# An antibody Fv against a Bacteroidales HEPN domain-containing protein

Target, a HEPN domain-containing protein from Bacteroidales: MTDEERRALVSLRLQNAKDTLIELPVLIEHGFWNTTVSRMYYACYYAVAALLLKHGICVKTHSGIRQAFSKEFVLTGQIDKEQSKFYSNLYANRQSGDYDDFIMMNEDKVRELYPKAVVFIDIIERLINEDL

Starting Fv: VH: QVQLVQSGAEVKKPGASVKVSCKASGYTFTGDDINWMRQAPGQGLEWMGWIDEKKGKPTYADKFQGRVTFTLDTSISTAYMELSRLRSDDTAVYYCARYGWVTLGFDYWGQGTLVTVSS VL: DVVMTQSPLSLPVTLGQPASISCRSSQSRGRSSDLLLLHWYLQKPGQSPQLLIYLVPQRLSGVPDRFSGSGSGTDFTLKISRVEAEDVGVYYCMQTSEDSITFGQGTKLEIK

Predicted starting complex, target first:
């Protein structure tokens, strides 16, 4: 993959993250709490995938992306531990929500998570753009 | 429909205090923050601080610390702003606004309360 | 503390022509939340401010699509593709950080 091709794919993945984030207000309006948290995870996942790709890290699994993100950005101090805890929490909620009908999100949980997702994606975008 | 209705205009002398009310309707008054802004005649908006609707804990902008008090009466869905030791440069329209947790901004505003401070 | 600087402060525009308002955040050495949330408000004559654009570039429901917000880093722009008489008023940008909120000085849009 050329540097030009990598930059284009990074931009596309980051845009997917932002497009997914824009869905959340509509889902919240209709009270779709579980779906909101699932889509929130995917928005953050697309952003992290873009960041990793910018740095030449191409991982195809959700678990691999979480591990690479921790290794390359969290343990190095580039992203603080609170952001890592947030992303891991979303990752865990996705696993539970996909397979356990008795784990239910509610408005209070979404109120807690949604602003953190907005901040998380903004932080990732700034790192991708190197406008720090 | 979400509405914030403020108390009426007031005329005060320097050194007095004023208390402006902001009554909310059309949503649950236990999950969003009420913010207070003011606007002097012909001038821009100035943020004064906010109060947590759930916990009743206020945060004040540094400029107003020590002169302003925010309170709640959740039984009637009403927030209050009291400004003490009024000066002529406190003449302004005072606004309450809801900080919407989805927009992360002020999505609904009261109609404003003119407070005139003159001798 | 963050300072929001708007330009221009006065903007006379011919009906049907485009308008553009810029908002610049002061550069802060801190990075965690100083550039997170930018919003635009319109205060029509004799009215309370109303939210137009939240979390740039998102348009609030009911806001005409001739309004658009854009920007990155510390520089943001509100554009009106074709100014109508109802667009007259003062436009404010606003930035939210963890414990503070800062408005720009305002831009007065008038029909010339």
């Amino acid at each position: 993959m050329t540097d030009e091709e990598r930059r284009a794919l990074v931009s596309l993945r980051l845009q997917n993250a932002k497009d997914t984030l824009i869905e959340l207000p509509v889902l919240i309006e209709h009270g779709f709490w579980n779906t909101t948290v699932s889509r929130m995870y995917y928005a953050c996942y697309y952003a992290v995938a873009a960041l990793l790709l910018k740095h030449g890290i191409c991982v195809k699994t959700h678990s691999g992306i979480r591990q690479a993100f921790s290794k390359e950005f969290v343990l190095t101090g580039q992203i603080d531990k609170e952001q890592s805890k947030f992303y891991s929490n979303l990752y865990a909620n996705r696993q539970s929500g996909d397979y356990d009908d008795f784990i239910m999100m509610n408005e209070d949980k979404v109120r807690e998570l949604y602003p953190k997702a907005v901040v998380f994606i903004d932080i990732i975008e700034r790192l991708i753009n190197e406008d720090l | 429909q979400v509405q914030l209705v403020q108390s009426g205009a007031e005329v005060k002398k320097p050194g007095a205090s004023v208390k402006v009310s902001c009554k909310a309707s059309g949503y649950t008054f236990t999950g969003d923050d009420i913010n207070w802004m003011r606007q002097a005649p012909g001038q821009g908006l100035e943020w004064m601080g906010w109060i947590d609707e759930k916990k009743g804990k206020p945060t004040y902008a540094d400029k107003f610390q020590g002169r302003v008090t925010f309170t709640l009466d959740t039984s009637i869905s009403t927030a209050y702003m009291e400004l003490s030791r009024l000066r002529s440069d406190d003449t302004a329209v005072y606004y309450c606004a809801r900080y919407g947790w989805v927009t992360l901004g002020f999505d609904y505003w009261g109609q404003g309360t003119l407070v005139t401070v003159s001798s | 503390d963050v300072v929001m600087t708007q330009s221009p402060l006065s903007l006379p525009v011919t009906l049907g022509q485009p308008a553009s308002i810029s908002c610049r955040s002061s550069q802060s050495r801190g990075r965690s939340s100083d550039l997170l949330l930018l919003h635009w408000y319109l205060q029509k004559p004799g009215q309370s401010p109303q939210l137009l654009i939240y979390l740039v570039p998102q348009r609030l429901s009911g806001v005409p699509d001739r309004f658009s917000g854009s920007g990155s880093g510390t520089d943001f722009t509100l554009k009106i593709s074709r100014v109508e008489a109802e667009d007259v008023g003062v436009y404010y940008c606003m930035q939210t950080s963890e414990d503070s909120i800062t408005f720009g000085q305002g831009t007065k849009l008038e029909i010339k």

Binder residues are marked HC (heavy chain) or LC (light chain) and numbered sequentially along each chain, not by an antibody scheme. All structures and effects on binding described here were predicted by a model, not measured at the bench.

The site was largely helical. From CDR-H3, HC Trp101, Val102 and Leu104 covered a mostly hydrophobic patch made of target Pro25, Ile28, Val110, Arg111, Tyr114, Pro115 and Val118. HC Gly31 and Asp32 met target Arg111, while LC Leu55 and Gln58 rested on target Val118 and Ile22, respectively.

## Around target Val118 and Arg111

The first mutant changed LC leucine 37 to methionine and, benchmarked against the starting design, ranked lower for predicted binding. This CDR-L1 leucine had only grazed target Val118. The mutant could not be placed with confidence, so its contacts offered no explanation.

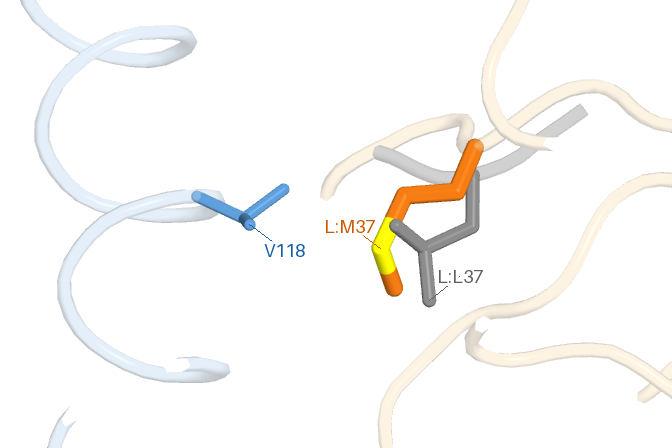
LC leucine 37 to methionine beside target Val118, with the old side chain in gray, the new one in orange and the target in blue. The close-ups each come from a single predicted structure, whose polar contacts are dashed; the description keeps to bonds found in a majority of the models.

The predicted outcome of HC glycine 31 to tyrosine, in CDR-H1, was a less stable complex. The glycine backbone had formed a hydrogen bond with target Arg111. With no reliable pose for the mutant, the fate of that bond was unknown.

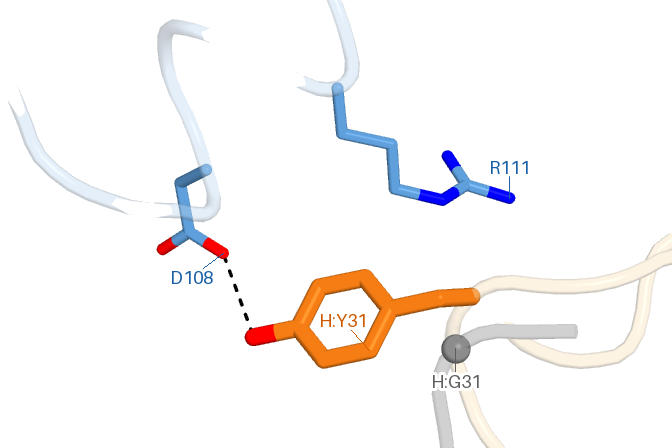
HC glycine 31 to tyrosine, with target Asp108 and Arg111.

Under HC glycine 31 to tyrosine combined with HC tryptophan 101 to glutamate, modelled binding was worse. The tryptophan had lain against target Ile28, Val110, Arg111 and Tyr114, and the new pose was uncertain. A carboxylate would probably replace that broad ring poorly, although the glutamate was never tried alone.

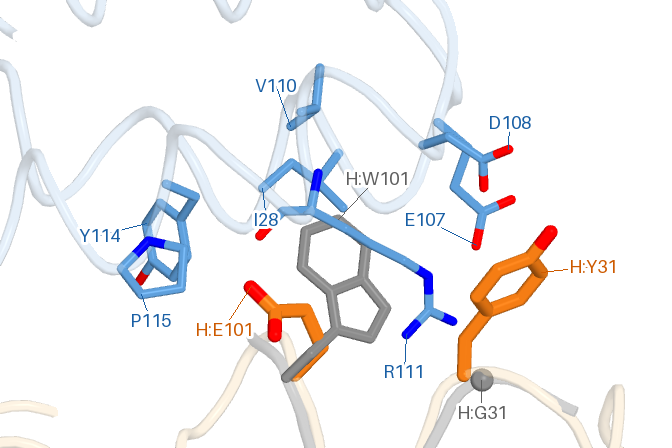
HC tryptophan 101 to glutamate and HC glycine 31 to tyrosine, overlaid on the earlier pose near target Ile28, Glu107, Arg111 and Tyr114.

HC leucine 104 to tryptophan gave what was predicted to be a far poorer binder than the current lead, still the starting design. The leucine had fitted against target Tyr114, Pro115 and Val118. No dependable pose emerged, but the indole may have been too large for that space.

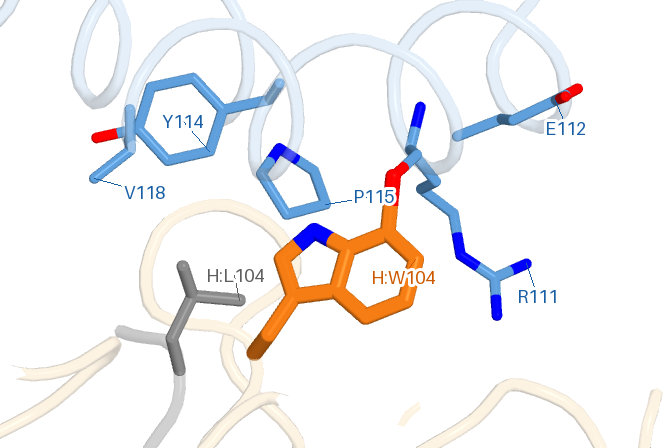
HC leucine 104 to tryptophan among target Arg111, Glu112, Tyr114, Pro115 and Val118.

## The light-chain loops

Given LC aspartate 34 to serine, the model expected improved binding, and this mutant became the current lead. Both residues merely brushed target Arg126 from CDR-L1, so the contacts did not explain the gain. The aspartate had formed no salt bridge there despite the opposite charges.

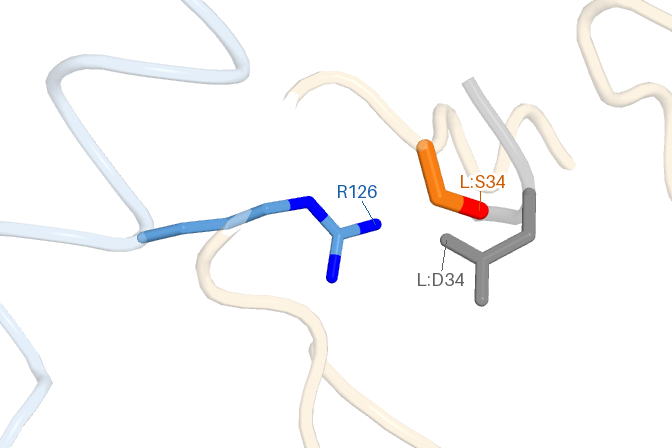
LC aspartate 34 to serine beside target Arg126.

With LC arginine 29 to glycine and LC leucine 55 to glycine both included, the binder was predicted to fall far short of the current lead. LC Arg29 had made no lasting target contact, whereas LC Leu55, in CDR-L2, had covered target Val118. The new pose was unresolved. Lost packing or looser loops could have been responsible, and the two mutations were not separated.

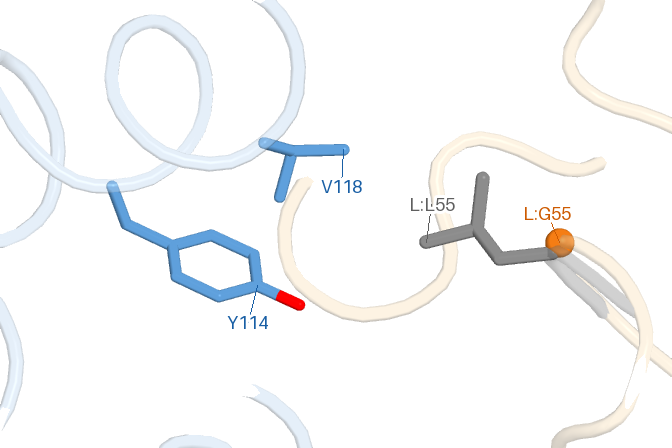
LC leucine 55 to glycine, overlaid on the earlier pose with target Tyr114 and Val118.

Compared with the current lead, the LC leucine 55 to tyrosine mutant ranked far lower for computed binding. The leucine's contact with target Val118 gave way to an uncertain pose. Together with the glycine result, this suggested a position suited to a medium-sized aliphatic side chain.

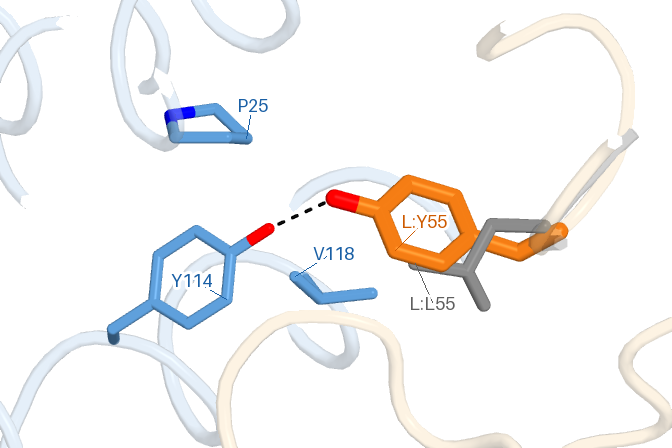
LC leucine 55 to tyrosine near target Pro25, Tyr114 and Val118.

## CDR-H2 and the flanks of the site

The computed effect of HC glutamate 53 to proline was to stabilize the complex, and the mutation was carried forward. Neither residue held a steady contact with the target. Proline restricts the backbone and may have steadied CDR-H2, but the contacts gave no evidence for this.

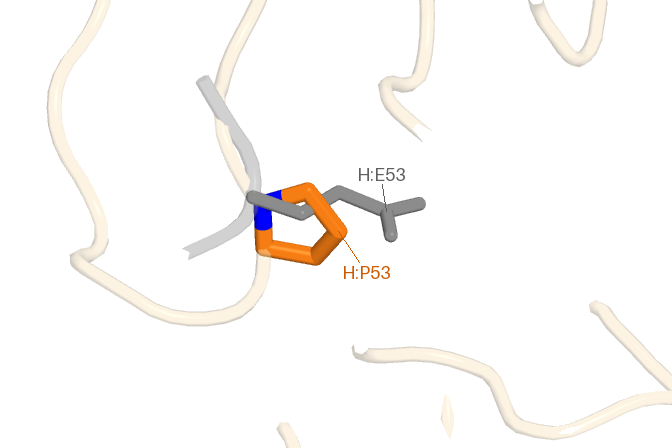
HC glutamate 53 to proline, with no target residue close enough to draw.

Under HC glycine 31 to tyrosine plus LC leucine 35 to serine, predicted binding was better, and both entered the current lead. HC Tyr31 leaned on target Glu107 and Arg111, where glycine had offered a backbone hydrogen bond to the arginine. LC Leu35 had skimmed target Asp122 and Arg126, whereas the smaller serine settled against Asp122. LC Leu37 also closed onto target Val118 and Asp122.

In exchange, HC Asp32 lost its salt bridge to target Arg111, HC Lys54 brought a like charge near that arginine, and HC Val102 lost its packing against target Tyr114. Because the tyrosine alone had fared worse in the starting design, a closer CDR-L1 fit was a plausible cause. However, the background had changed, and neither mutation was isolated in it.

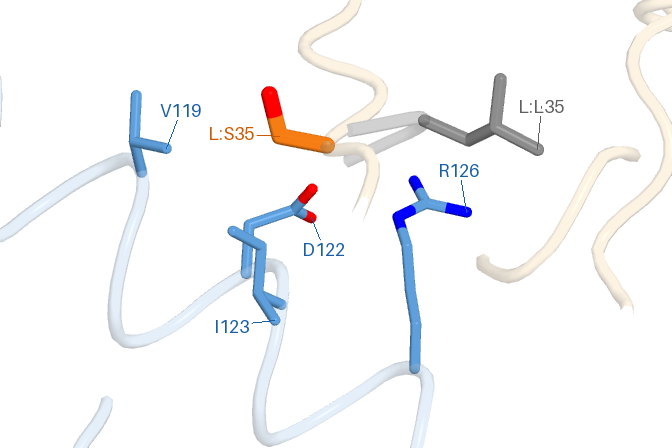
LC leucine 35 to serine, with the old binder overlaid on the new pose near target Val119, Asp122, Ile123 and Arg126.

## The central hydrophobic patch

HC tryptophan 101 to tyrosine with LC leucine 55 to glutamine was, by prediction, likely a far poorer binder than the current lead. The tryptophan had spanned target Ile28, Val110, Arg111 and Tyr114, and the leucine had met target Val118. The mutant had no trustworthy pose. A smaller ring and a polar amide may both have covered the patch less well.

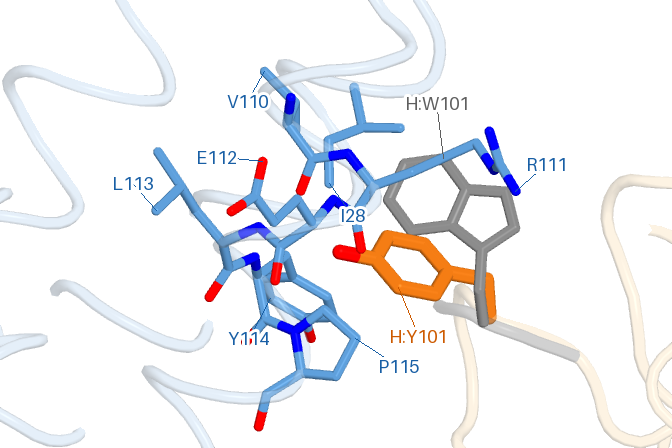
HC tryptophan 101 to tyrosine, overlaid on the earlier pose near target Ile28, Val110, Arg111 and Tyr114.

## CDR-L1 along target Asp122 and Arg126

Given LC serine 34 to isoleucine and LC serine 35 to leucine, the model expected greatly diminished binding. LC Ser34 had lightly touched target Ile123 and Arg126, and isoleucine reached only the arginine. Packing at LC position 35 moved from target Asp122 to Arg126. LC Leu36 lost its backbone hydrogen bonds to both residues, and LC Leu37 came away from target Asp122, suggesting that the added bulk displaced the loop.

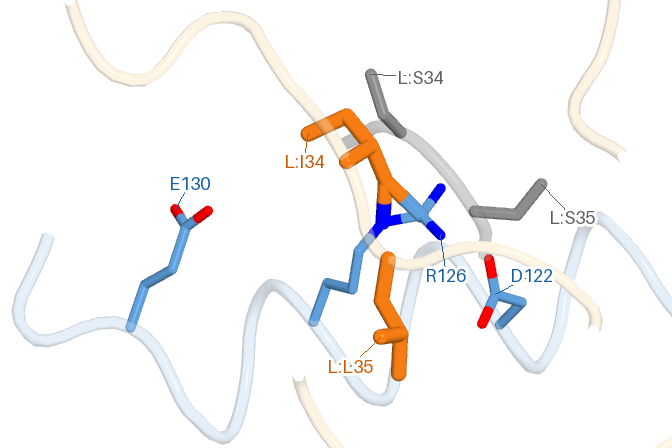
LC serine 34 to isoleucine and LC serine 35 to leucine, with the old binder overlaid on the new pose near target Asp122, Arg126 and Glu130.

As long as it carried LC serine 35 to leucine and LC leucine 36 to arginine, the binder was expected to underperform the current lead. LC position 35 shifted from target Asp122 to Val119. LC Arg36 still lay against target Arg126, but lacked the leucine's backbone hydrogen bonds and put two positive charges together. The backbone bond from LC Gly73 to target Arg126 also disappeared. Repulsion and bulk could each have contributed.

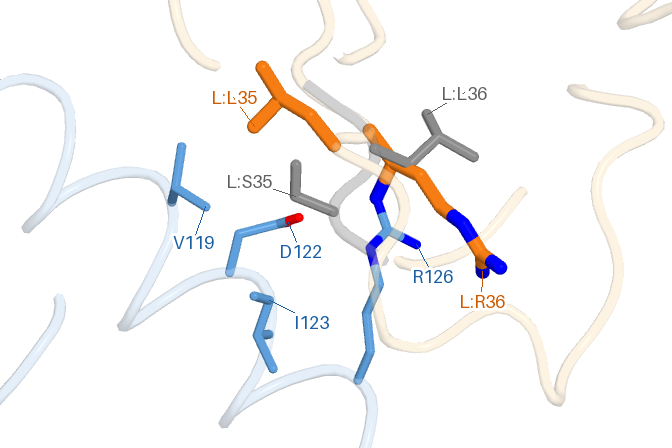
LC serine 35 to leucine and LC leucine 36 to arginine, with target Val119, Asp122, Ile123 and Arg126.

Set against the current lead, the LC serine 35 to arginine mutant ranked lower for predicted binding. The arginine rested on target Val119 instead of pairing with Asp122. LC Leu36 lost its backbone bonds to target Asp122 and Arg126, and LC Leu37 lost its packing on target Val118. This single mutation supported the idea that a long side chain here unseated its neighbours.

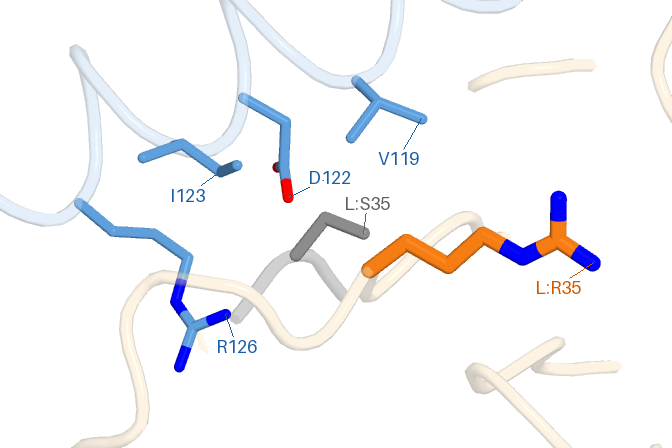
LC serine 35 to arginine near target Val119, Asp122, Ile123 and Arg126.

## CDR-L2 at target Ile22

The modelled outcome of LC glutamine 58 to isoleucine was a more stable complex, and the mutation was kept. Both side chains sat against target Ile22, where a branched hydrocarbon was probably a better match than a polar amide. HC Lys54 also no longer lay close to target Arg111, which may have eased repulsion.

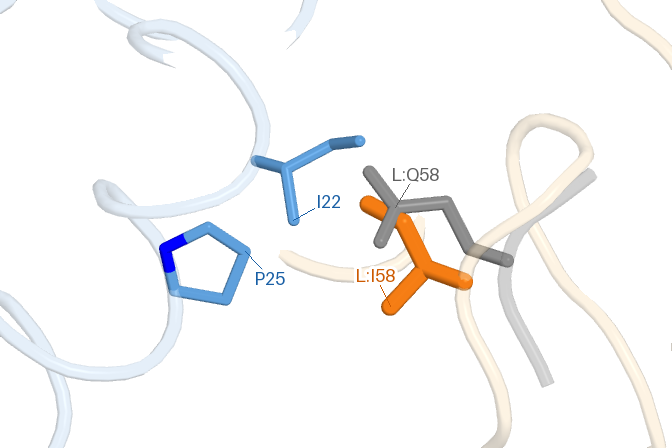
LC glutamine 58 to isoleucine, with target Ile22 and Pro25.

## The whole interface

The best design overall carried HC Tyr31 and Pro53 with LC Ser34, Ser35 and Ile58. It ranked far above the start for predicted binding, and its interface was modelled with confidence.

Final Fv: VH: QVQLVQSGAEVKKPGASVKVSCKASGYTFTYDDINWMRQAPGQGLEWMGWIDPKKGKPTYADKFQGRVTFTLDTSISTAYMELSRLRSDDTAVYYCARYGWVTLGFDYWGQGTLVTVSS VL: DVVMTQSPLSLPVTLGQPASISCRSSQSRGRSSSSLLLHWYLQKPGQSPQLLIYLVPIRLSGVPDRFSGSGSGTDFTLKISRVEAEDVGVYYCMQTSEDSITFGQGTKLEIK

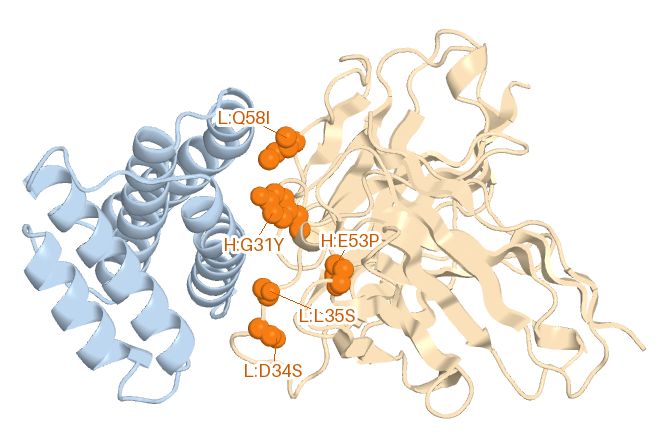
The final complex, with the target in pale blue, the binder in pale orange and the side chains that differ from the start as orange spheres.

The predictions favored a hydrophobic centre, with a large aromatic at HC Trp101 over target Ile28, Val110, Arg111 and Tyr114. Around it they favored aliphatic side chains: HC Val102 on target Pro25 and Ile28, HC Leu104 and LC Leu37 and Leu55 around target Val118, and LC Ile58 on target Ile22.

On the polar flank they favored small serines at LC positions 34 and 35, with the LC Leu36 backbone bonded to target Asp122 and Arg126, and the LC Gly73 backbone to that same arginine. HC Pro53 was preferred without a steady target contact, while HC Tyr31, on target Arg111, was part of a gain only alongside LC Ser35.

The predictions argued against aromatics at HC position 104 or LC position 55, methionine at LC position 37, and long side chains at LC position 35. On the weaker evidence of paired mutations, they also argued against replacing HC Trp101, making LC Leu55 tiny or polar, or placing a positive charge beside target Arg126.